User: How does this nanobody sit on its target, a bacterial DUF1844 domain-containing protein?

Target: MVEEKMSQSEMQFIQFVSMLSNSAMQHLGKFINPVTGKIEKSLEAAKATIDLLAMFKEKTKNNLTRREEETLNNSLANLQLNYADEAKREEEKPKGETKKSP

Starting nanobody: QVQLVESGGGLVQAGGSLRLSCAASGRTSSTYTIGWFRQAPGKEREIVGAIDLNGGYLYYADSVRGRVTISRDYAQNTVYLQMNSLKPEDTAVYYCAASTNLLFFLVSSPSNYDYWGQGTQVTVSS

Folding the sequences together gives this model.
Amino acid sequence: MVEEKMSQSEMQFIQFVSMLSNSAMQHLGKFINPVTGKIEKSLEAAKATIDLLAMFKEKTKNNLTRREEETLNNSLANLQLNYADEAKREEEKPKGETKKSP
Amino acid sequence: QVQLVESGGGLVQAGGSLRLSCAASGRTSSTYTIGWFRQAPGKEREIVGAIDLNGGYLYYADSVRGRVTISRDYAQNTVYLQMNSLKPEDTAVYYCAASTNLLFFLVSSPSNYDYWGQGTQVTVSS
């Protein structure tokens, strides 16, 4: 049972991680872009977003609650796995057409 | 306490369309995701798609991508699942579910959803 009470600061931190994670997943082609209603895949943008989260983890080292740290670590691990899978899928595409990056 | 009520199920011929509705009521302010799941006889419950109520991100399972659309009506607190080009293998009980988890990308696991509707039957005949 996860306790529902989080501080406002902790909630905002987790929401921020969620926003960047969703953006990365959208760039990986896993989520549909909410503004355009289309899949707008860009491995370059996904990697940049994941790298931002990794930078954020480094900058906040030793300054996070347990829940914040677990959320960030789990999100990064999941995103890095999804990135690796998608990058491999792109290398294995037969002479495929790639849309120009956004 | 969140209550979810599905509607719109029924019998349809292959190639047809149905629109399912998920009406949410109660304390919905802490609900961040609405997901659609389905369970065919003898199978495990599986994700169909989901919507992030904060950011509007959409996820569709590969088995239905291109054939379904999730949308919402903020005024009526209702989420829709439009299903097109239906196939006999789409026959299942369809459930909407709500999650209080802030992390949308965990969307595909039923264990991440805290509230469930009673389900609506969709039957696709040949």

Model: All structures and binding effects here are computed, with nothing measured in an assay. Numbering is sequential along each chain, not an antibody scheme.

CDR3 lies against the target's helices. Binder L102 touches target I14 and Q15, L103 meets target S18 and T71, and F104 meets target N22 and F31. Binder F105 sits among target S21, M25, F31, S75 and N78.

In CDR2, D52 hydrogen-bonds to target N22, Y57 covers target N22, Q26, F31 and P34, and L58 pairs backbones with target loop residue I32.

User: What does G56->Y/F105->H do to the binder?

Model: Predicted binding is much weaker, and no reliable pose emerges. G56 only grazes target P34, so tyrosine may not fit, while polar histidine may suit target M25 and F31 poorly. The starting design remains the incumbent.

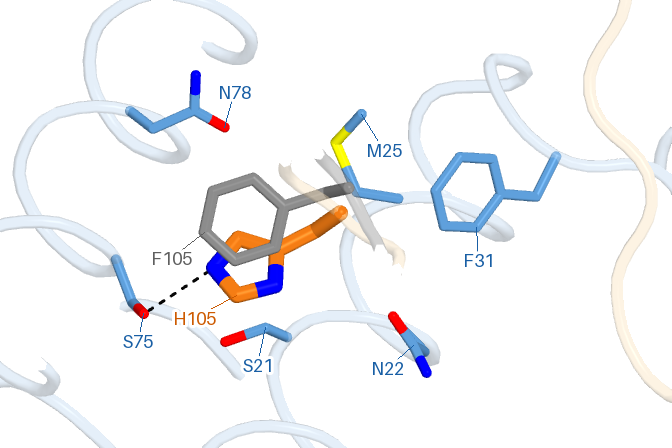
F105->H near target M25, F31 and N78, with the old side chain gray, the new one orange and target residues blue. The close-ups each come from a single predicted structure, whose polar contacts are dashed; the text follows the consensus of the predictions, so the two can differ.

User: And Y57->F/L103->N?

Model: This candidate comes out behind in the prediction, with no dependable placement. Phenylalanine keeps the ring at 57, so the likelier cost is putting a polar amide where leucine lies against target S18 and T71.

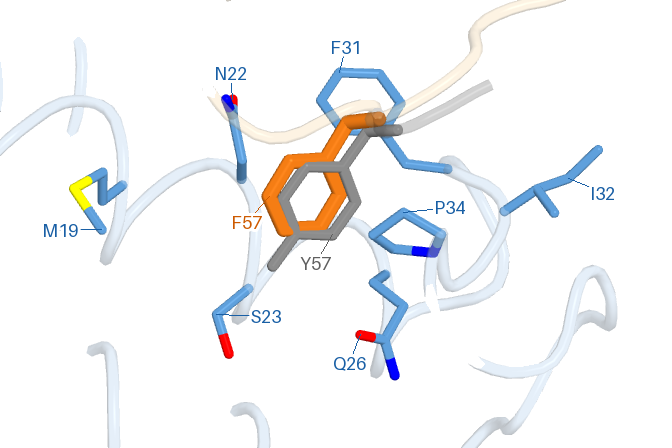
Y57->F beside target N22, Q26, F31 and P34.

User: What about N54->Q/G55->S?

Model: The modelled interface improves, making this the incumbent. N54 has no steady partner, whereas the longer glutamine hydrogen-bonds to target Q15. S55 only brushes target N22 and P34. Binder Y57 gains target I32 and N33, while L58 loses its packing against that isoleucine. Either mutation could be responsible.

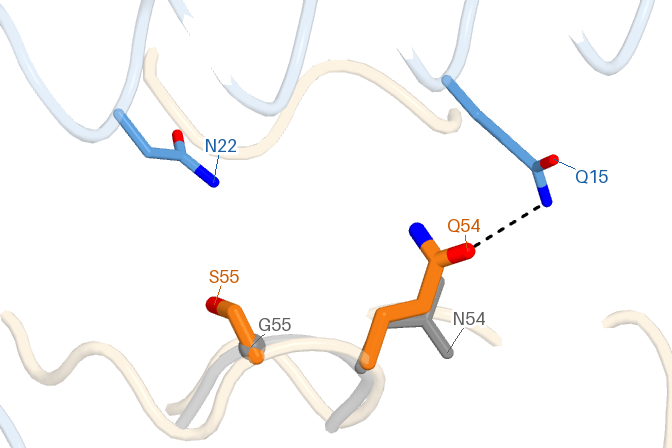
N54->Q/G55->S with target Q15 and N22.

User: How does Y57->F/F105->Y fare?

Model: Predicted binding is about level, so the incumbent stays. F57 keeps the tyrosine's contacts, suggesting that hydroxyl is dispensable. Y105 hydrogen-bonds to the backbone of target S75 but leaves S21, M25 and F31, perhaps an even trade.

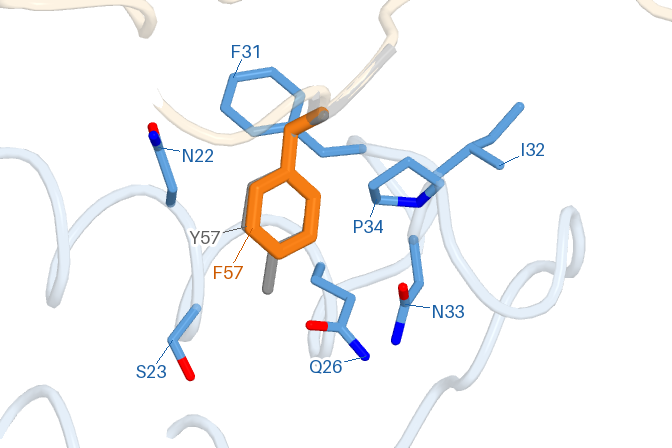
Y57->F against target N22, Q26, I32 and N33.

User: And F105->I alone?

Model: It outperforms by a wide margin in silico and is carried forward. Isoleucine touches the same target residues, S21, M25, F31, S75 and N78, and binder V107 now reaches target F31. A compact, branched hydrophobe probably fits between these helices more easily, letting CDR3 settle.

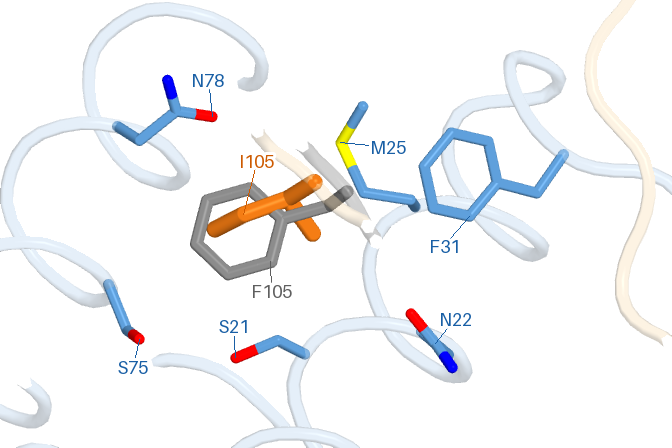
F105->I among target S21, M25, F31, S75 and N78.

User: What happens with D52->N/L58->A?

Model: The modelled interface deteriorates sharply. Neutral N52 loses the hydrogen bond to target N22, while A58 keeps the backbone bond to target I32. Binder Q54 also loses target Q15, and Y57 loses target I32 and P34. Aspartate may anchor CDR2, though its effect is not isolated.

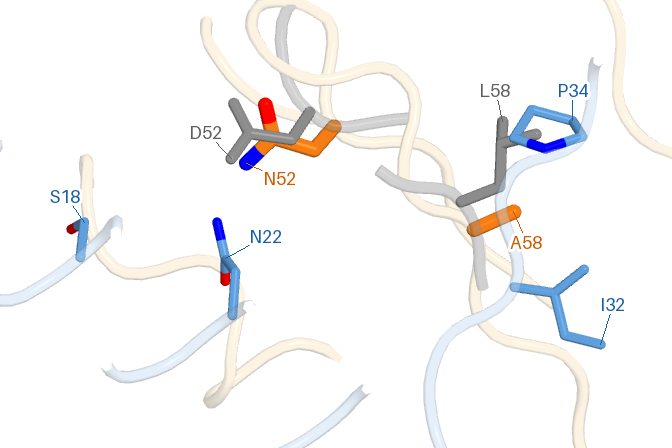
D52->N/L58->A near target N22 and I32.

User: What about L102->M/L106->F?

Model: This pair is predicted to boost binding and joins the incumbent. Flexible M102 keeps target I14, Q15 and a backbone hydrogen bond to S18, and adds target M6. Where L106 skims target N78, the broader phenylalanine rests on both N74 and N78. Binder L103 gains target V17, although Q54 loses its bond to target Q15. Wider packing plausibly outweighs that loss.

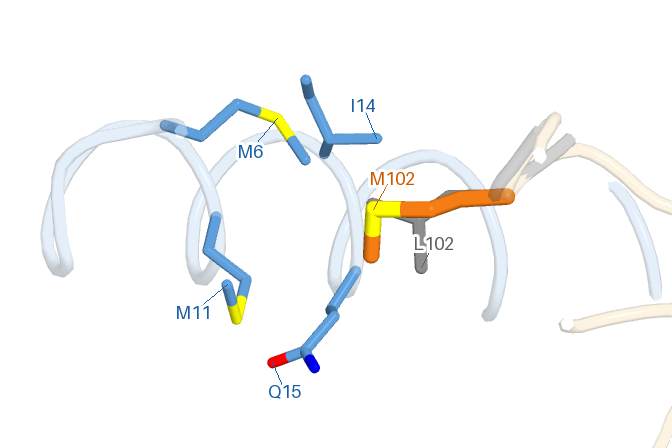
L102->M beside target M6, M11, I14 and Q15.

User: And I105->S/F106->N?

Model: The candidate underperforms in silico. Both polar replacements merely graze target N78, giving up contacts that include target M25, F31 and L79, and binder V107 leaves target F31. New contacts from binder S55 and L103 apparently cannot replace that hydrophobic packing.

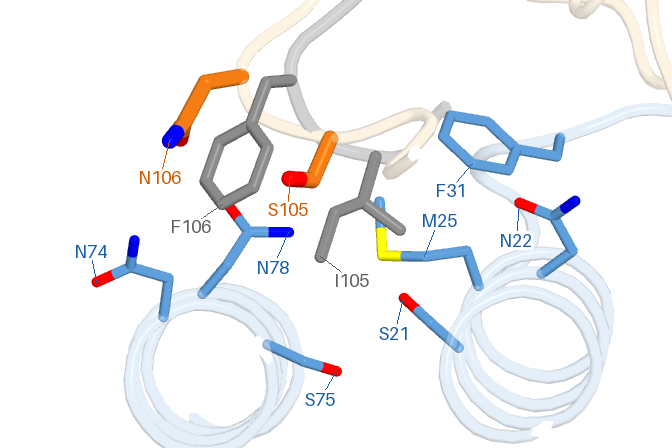
I105->S/F106->N near target M25, F31, N74 and N78.

User: What does I105->F do in this background?

Model: It comes out far behind in the prediction. The ring keeps target S21, S75 and N78 but loses M25, F31 and L79. Binder L103, F106 and V107 each shed a contact too, suggesting that the extra bulk displaces the loop.

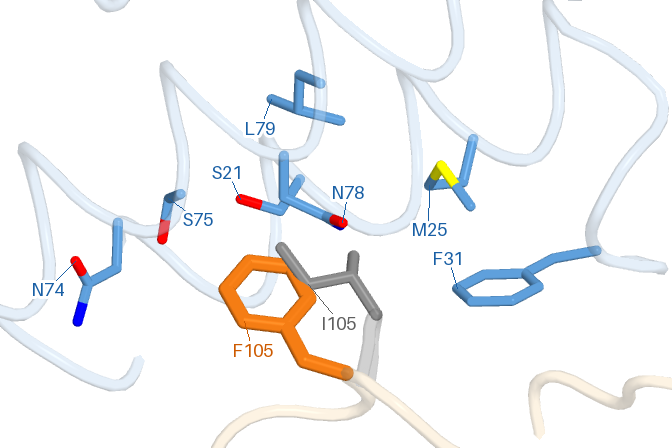
I105->F among target S21, M25, S75 and L79.

User: How about Y57->F/L103->R?

Model: Predicted binding is far weaker. F57 keeps its partners and adds target P34, but R103 finds no steady contact where leucine meets target V17, S18 and T71. Binder V107 also loses target F31. A long, charged side chain probably suits that helical patch poorly.

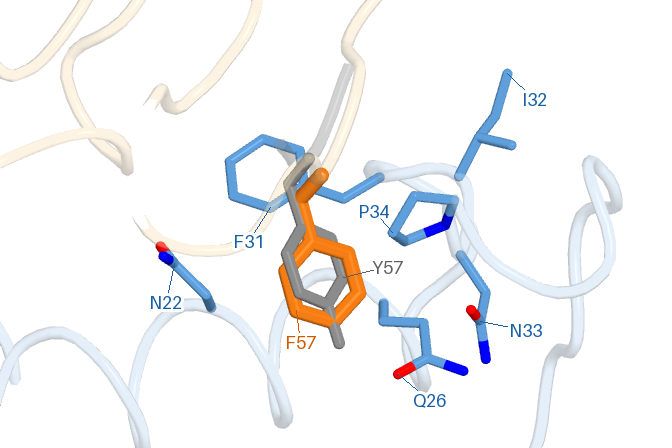
Y57->F alongside target Q26, F31 and P34.

User: And S55->E/F104->Y?

Model: The prediction is essentially unchanged, and neither mutation is kept. E55 reaches target M19 and hydrogen-bonds to N22, while Y104 touches target N22 as well as F31. However, binder D52 loses its own bond to that asparagine, and Y57 and L103 each lose a contact, so the changes may cancel.

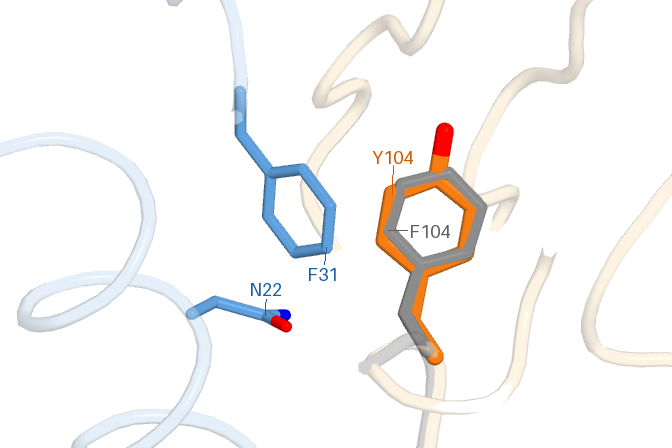
F104->Y with target N22 and F31.

User: What comes of Y57->Q/F106->D?

Model: It underperforms badly in silico, and the nanobody cannot be placed with confidence. Polar groups replace two rings, one spanning target N22, Q26 and the F31 loop, the other covering target N74 and N78. Losing those broad surfaces is a plausible cause.

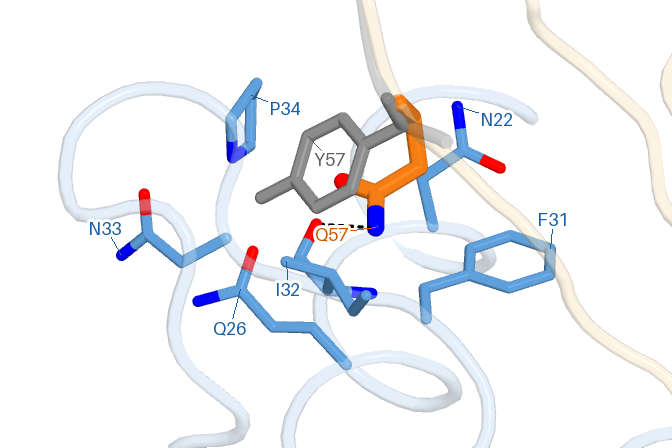
Y57->Q near target N22, Q26, F31 and I32.

User: And D52->P/F104->G?

Model: This is predicted to diminish binding greatly, leaving no trustworthy pose. Proline cannot supply aspartate's hydrogen bond to target N22, and glycine has no side chain to lay on target F31. Both may also disturb the binder's loop shapes.

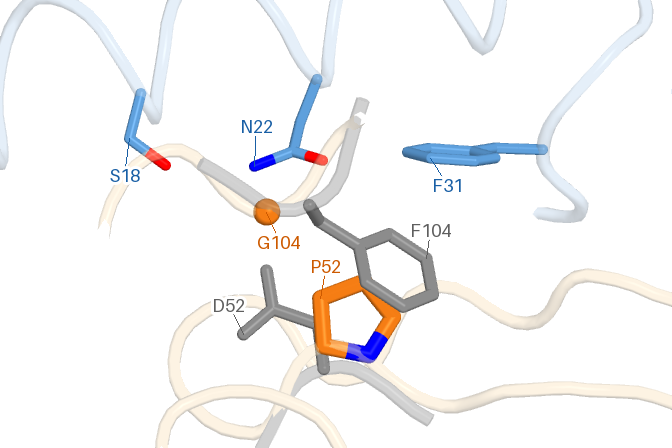
D52->P/F104->G near target S18, N22 and F31.

User: What about L58->I/V107->I?

Model: The modelled interface deteriorates. I58 preserves the backbone bond to target I32, but I107 loses valine's contact with target F31. There may be little room at 107 for an extra carbon, though a cost at 58 is also possible.

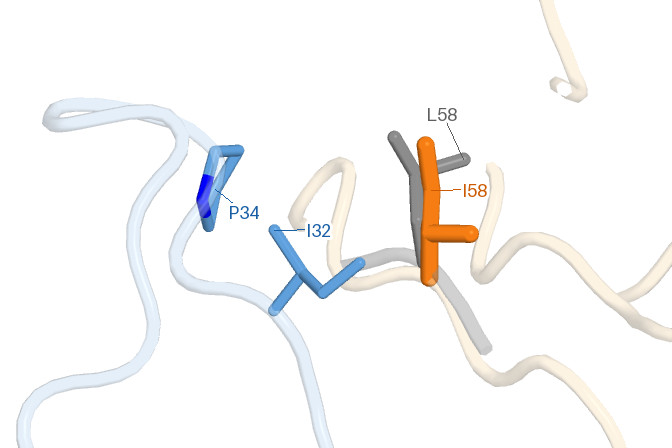
L58->I beside target I32 and P34.

User: How does R27->L/F104->L compare?

Model: It falls far behind the incumbent in the prediction. Binder position 27, in CDR1, has no steady target contact either way. L104 still touches target F31, but binder I105 loses target L79 and V107 loses target F31. The ring at 104 may brace CDR3, although an indirect effect from 27 cannot be excluded.

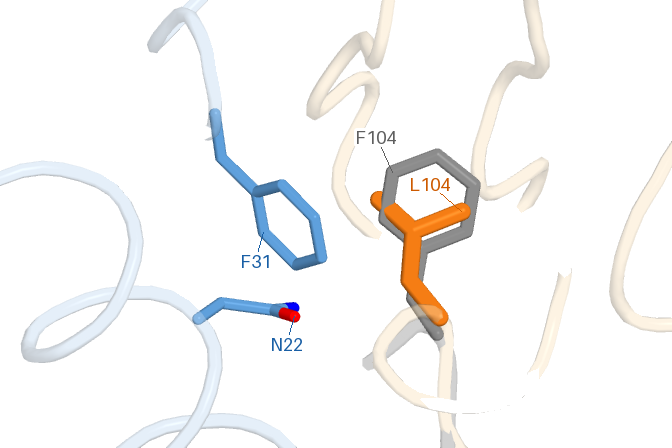
F104->L next to target N22 and F31.

User: And D52->E/L103->A?

Model: Predicted binding is weaker. Glutamate retains the hydrogen bond to target N22, but alanine loses target V17 and scarcely reaches S18 and T71. Binder I105 and F106 lose target F31 and N78 respectively, so leucine's bulk may support its neighbours.

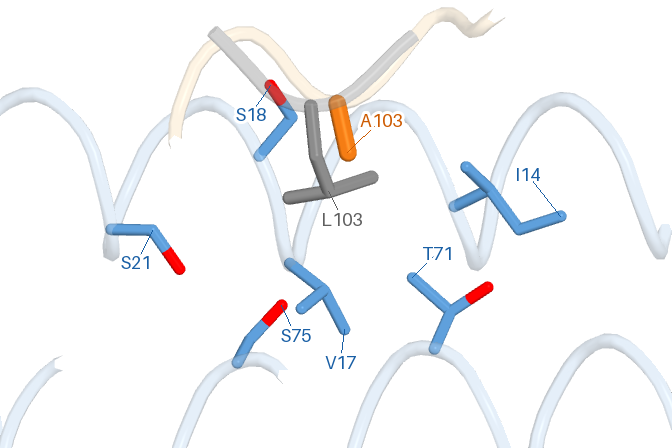
L103->A facing target V17, S18 and T71.

User: What does S55->I/I105->F give?

Model: The modelled interface deteriorates severely. I55 only brushes target P34, and F105 loses target F31. Target N22 gains hydrogen bonds from the CDR3 backbone but loses binder D52, while binder Y57 slips off target I32 and N33. Since I105->F is costly alone, it probably contributes here.

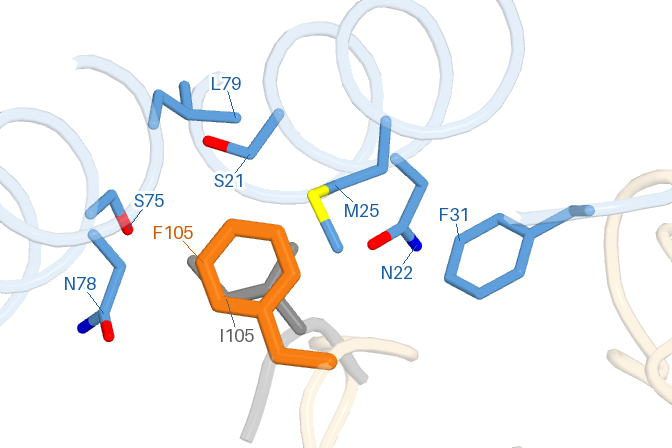
I105->F amid target M25, F31, N78 and L79.

User: And Y57->F/L103->F?

Model: This candidate underperforms heavily in silico. F103 keeps leucine's partners and adds target I14, while F57 loses target I32. Those contacts do not explain so large a drop.

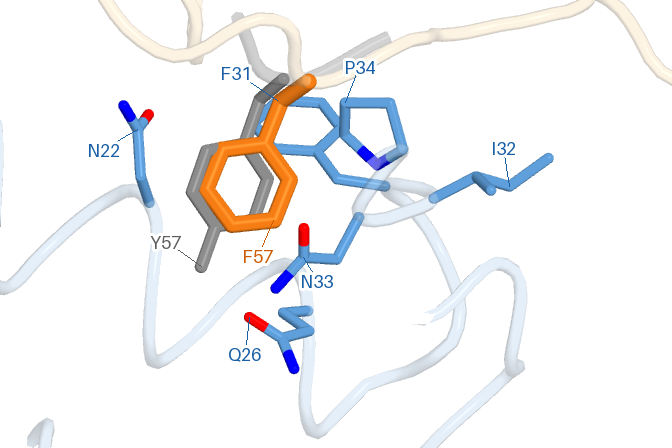
Y57->F near target Q26, F31, I32 and N33.

User: What about Y57->F/L103->W?

Model: The pair is predicted to diminish binding markedly. F57 holds its contacts. W103 reaches target I14 and hydrogen-bonds to T71 but gives up V17 and S18, and binder V107 loses target F31. Tryptophan is probably too large to sit as leucine does.

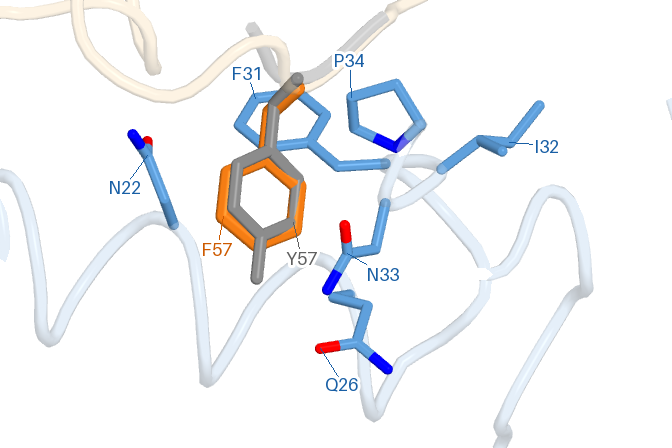
Y57->F with target N22, Q26, F31 and I32.

User: Which design is best overall?

Model: The incumbent carrying N54->Q/G55->S/L102->M/F105->I/L106->F, which has a confidently modelled interface and far stronger predicted binding than the start.

Final nanobody: QVQLVESGGGLVQAGGSLRLSCAASGRTSSTYTIGWFRQAPGKEREIVGAIDLQSGYLYYADSVRGRVTISRDYAQNTVYLQMNSLKPEDTAVYYCAASTNMLFIFVSSPSNYDYWGQGTQVTVSS

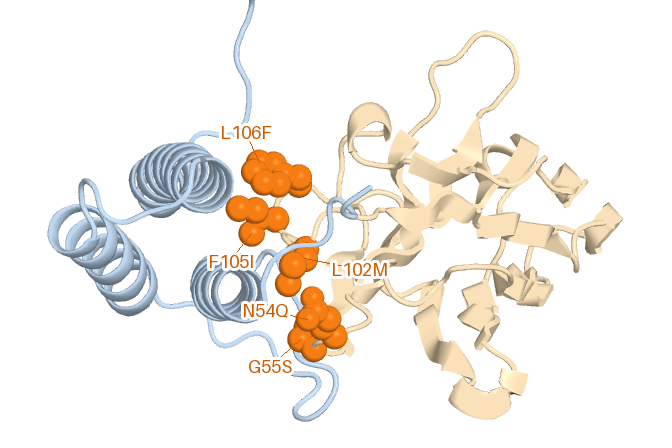
The whole final complex, with the target pale blue, the binder pale orange and side chains that differ from the start as orange spheres.

User: What does this target want from a binder?

Model: The predictions favor closely fitted hydrophobic side chains in CDR3. The clearest case is isoleucine at 105, against target M25, F31 and L79, which beats phenylalanine in single mutations in both directions. Paired mutations suggest leucine at 103 against target V17, S18 and T71, an aromatic at 104 and valine at 107 against target F31, and methionine at 102 with phenylalanine at 106 to widen the packing.

In CDR2, they favor aspartate at 52 bonding to target N22, an aromatic at 57 over the target's F31 loop, and the backbone pairing of 58 with target I32.

They argue against small polar residues at 105 and 106, against removing the rings at 57 or 104, and against tiny, polar, charged or aromatic replacements at 103. An added hydrogen bond is a poor reason to give up well-fitted packing here.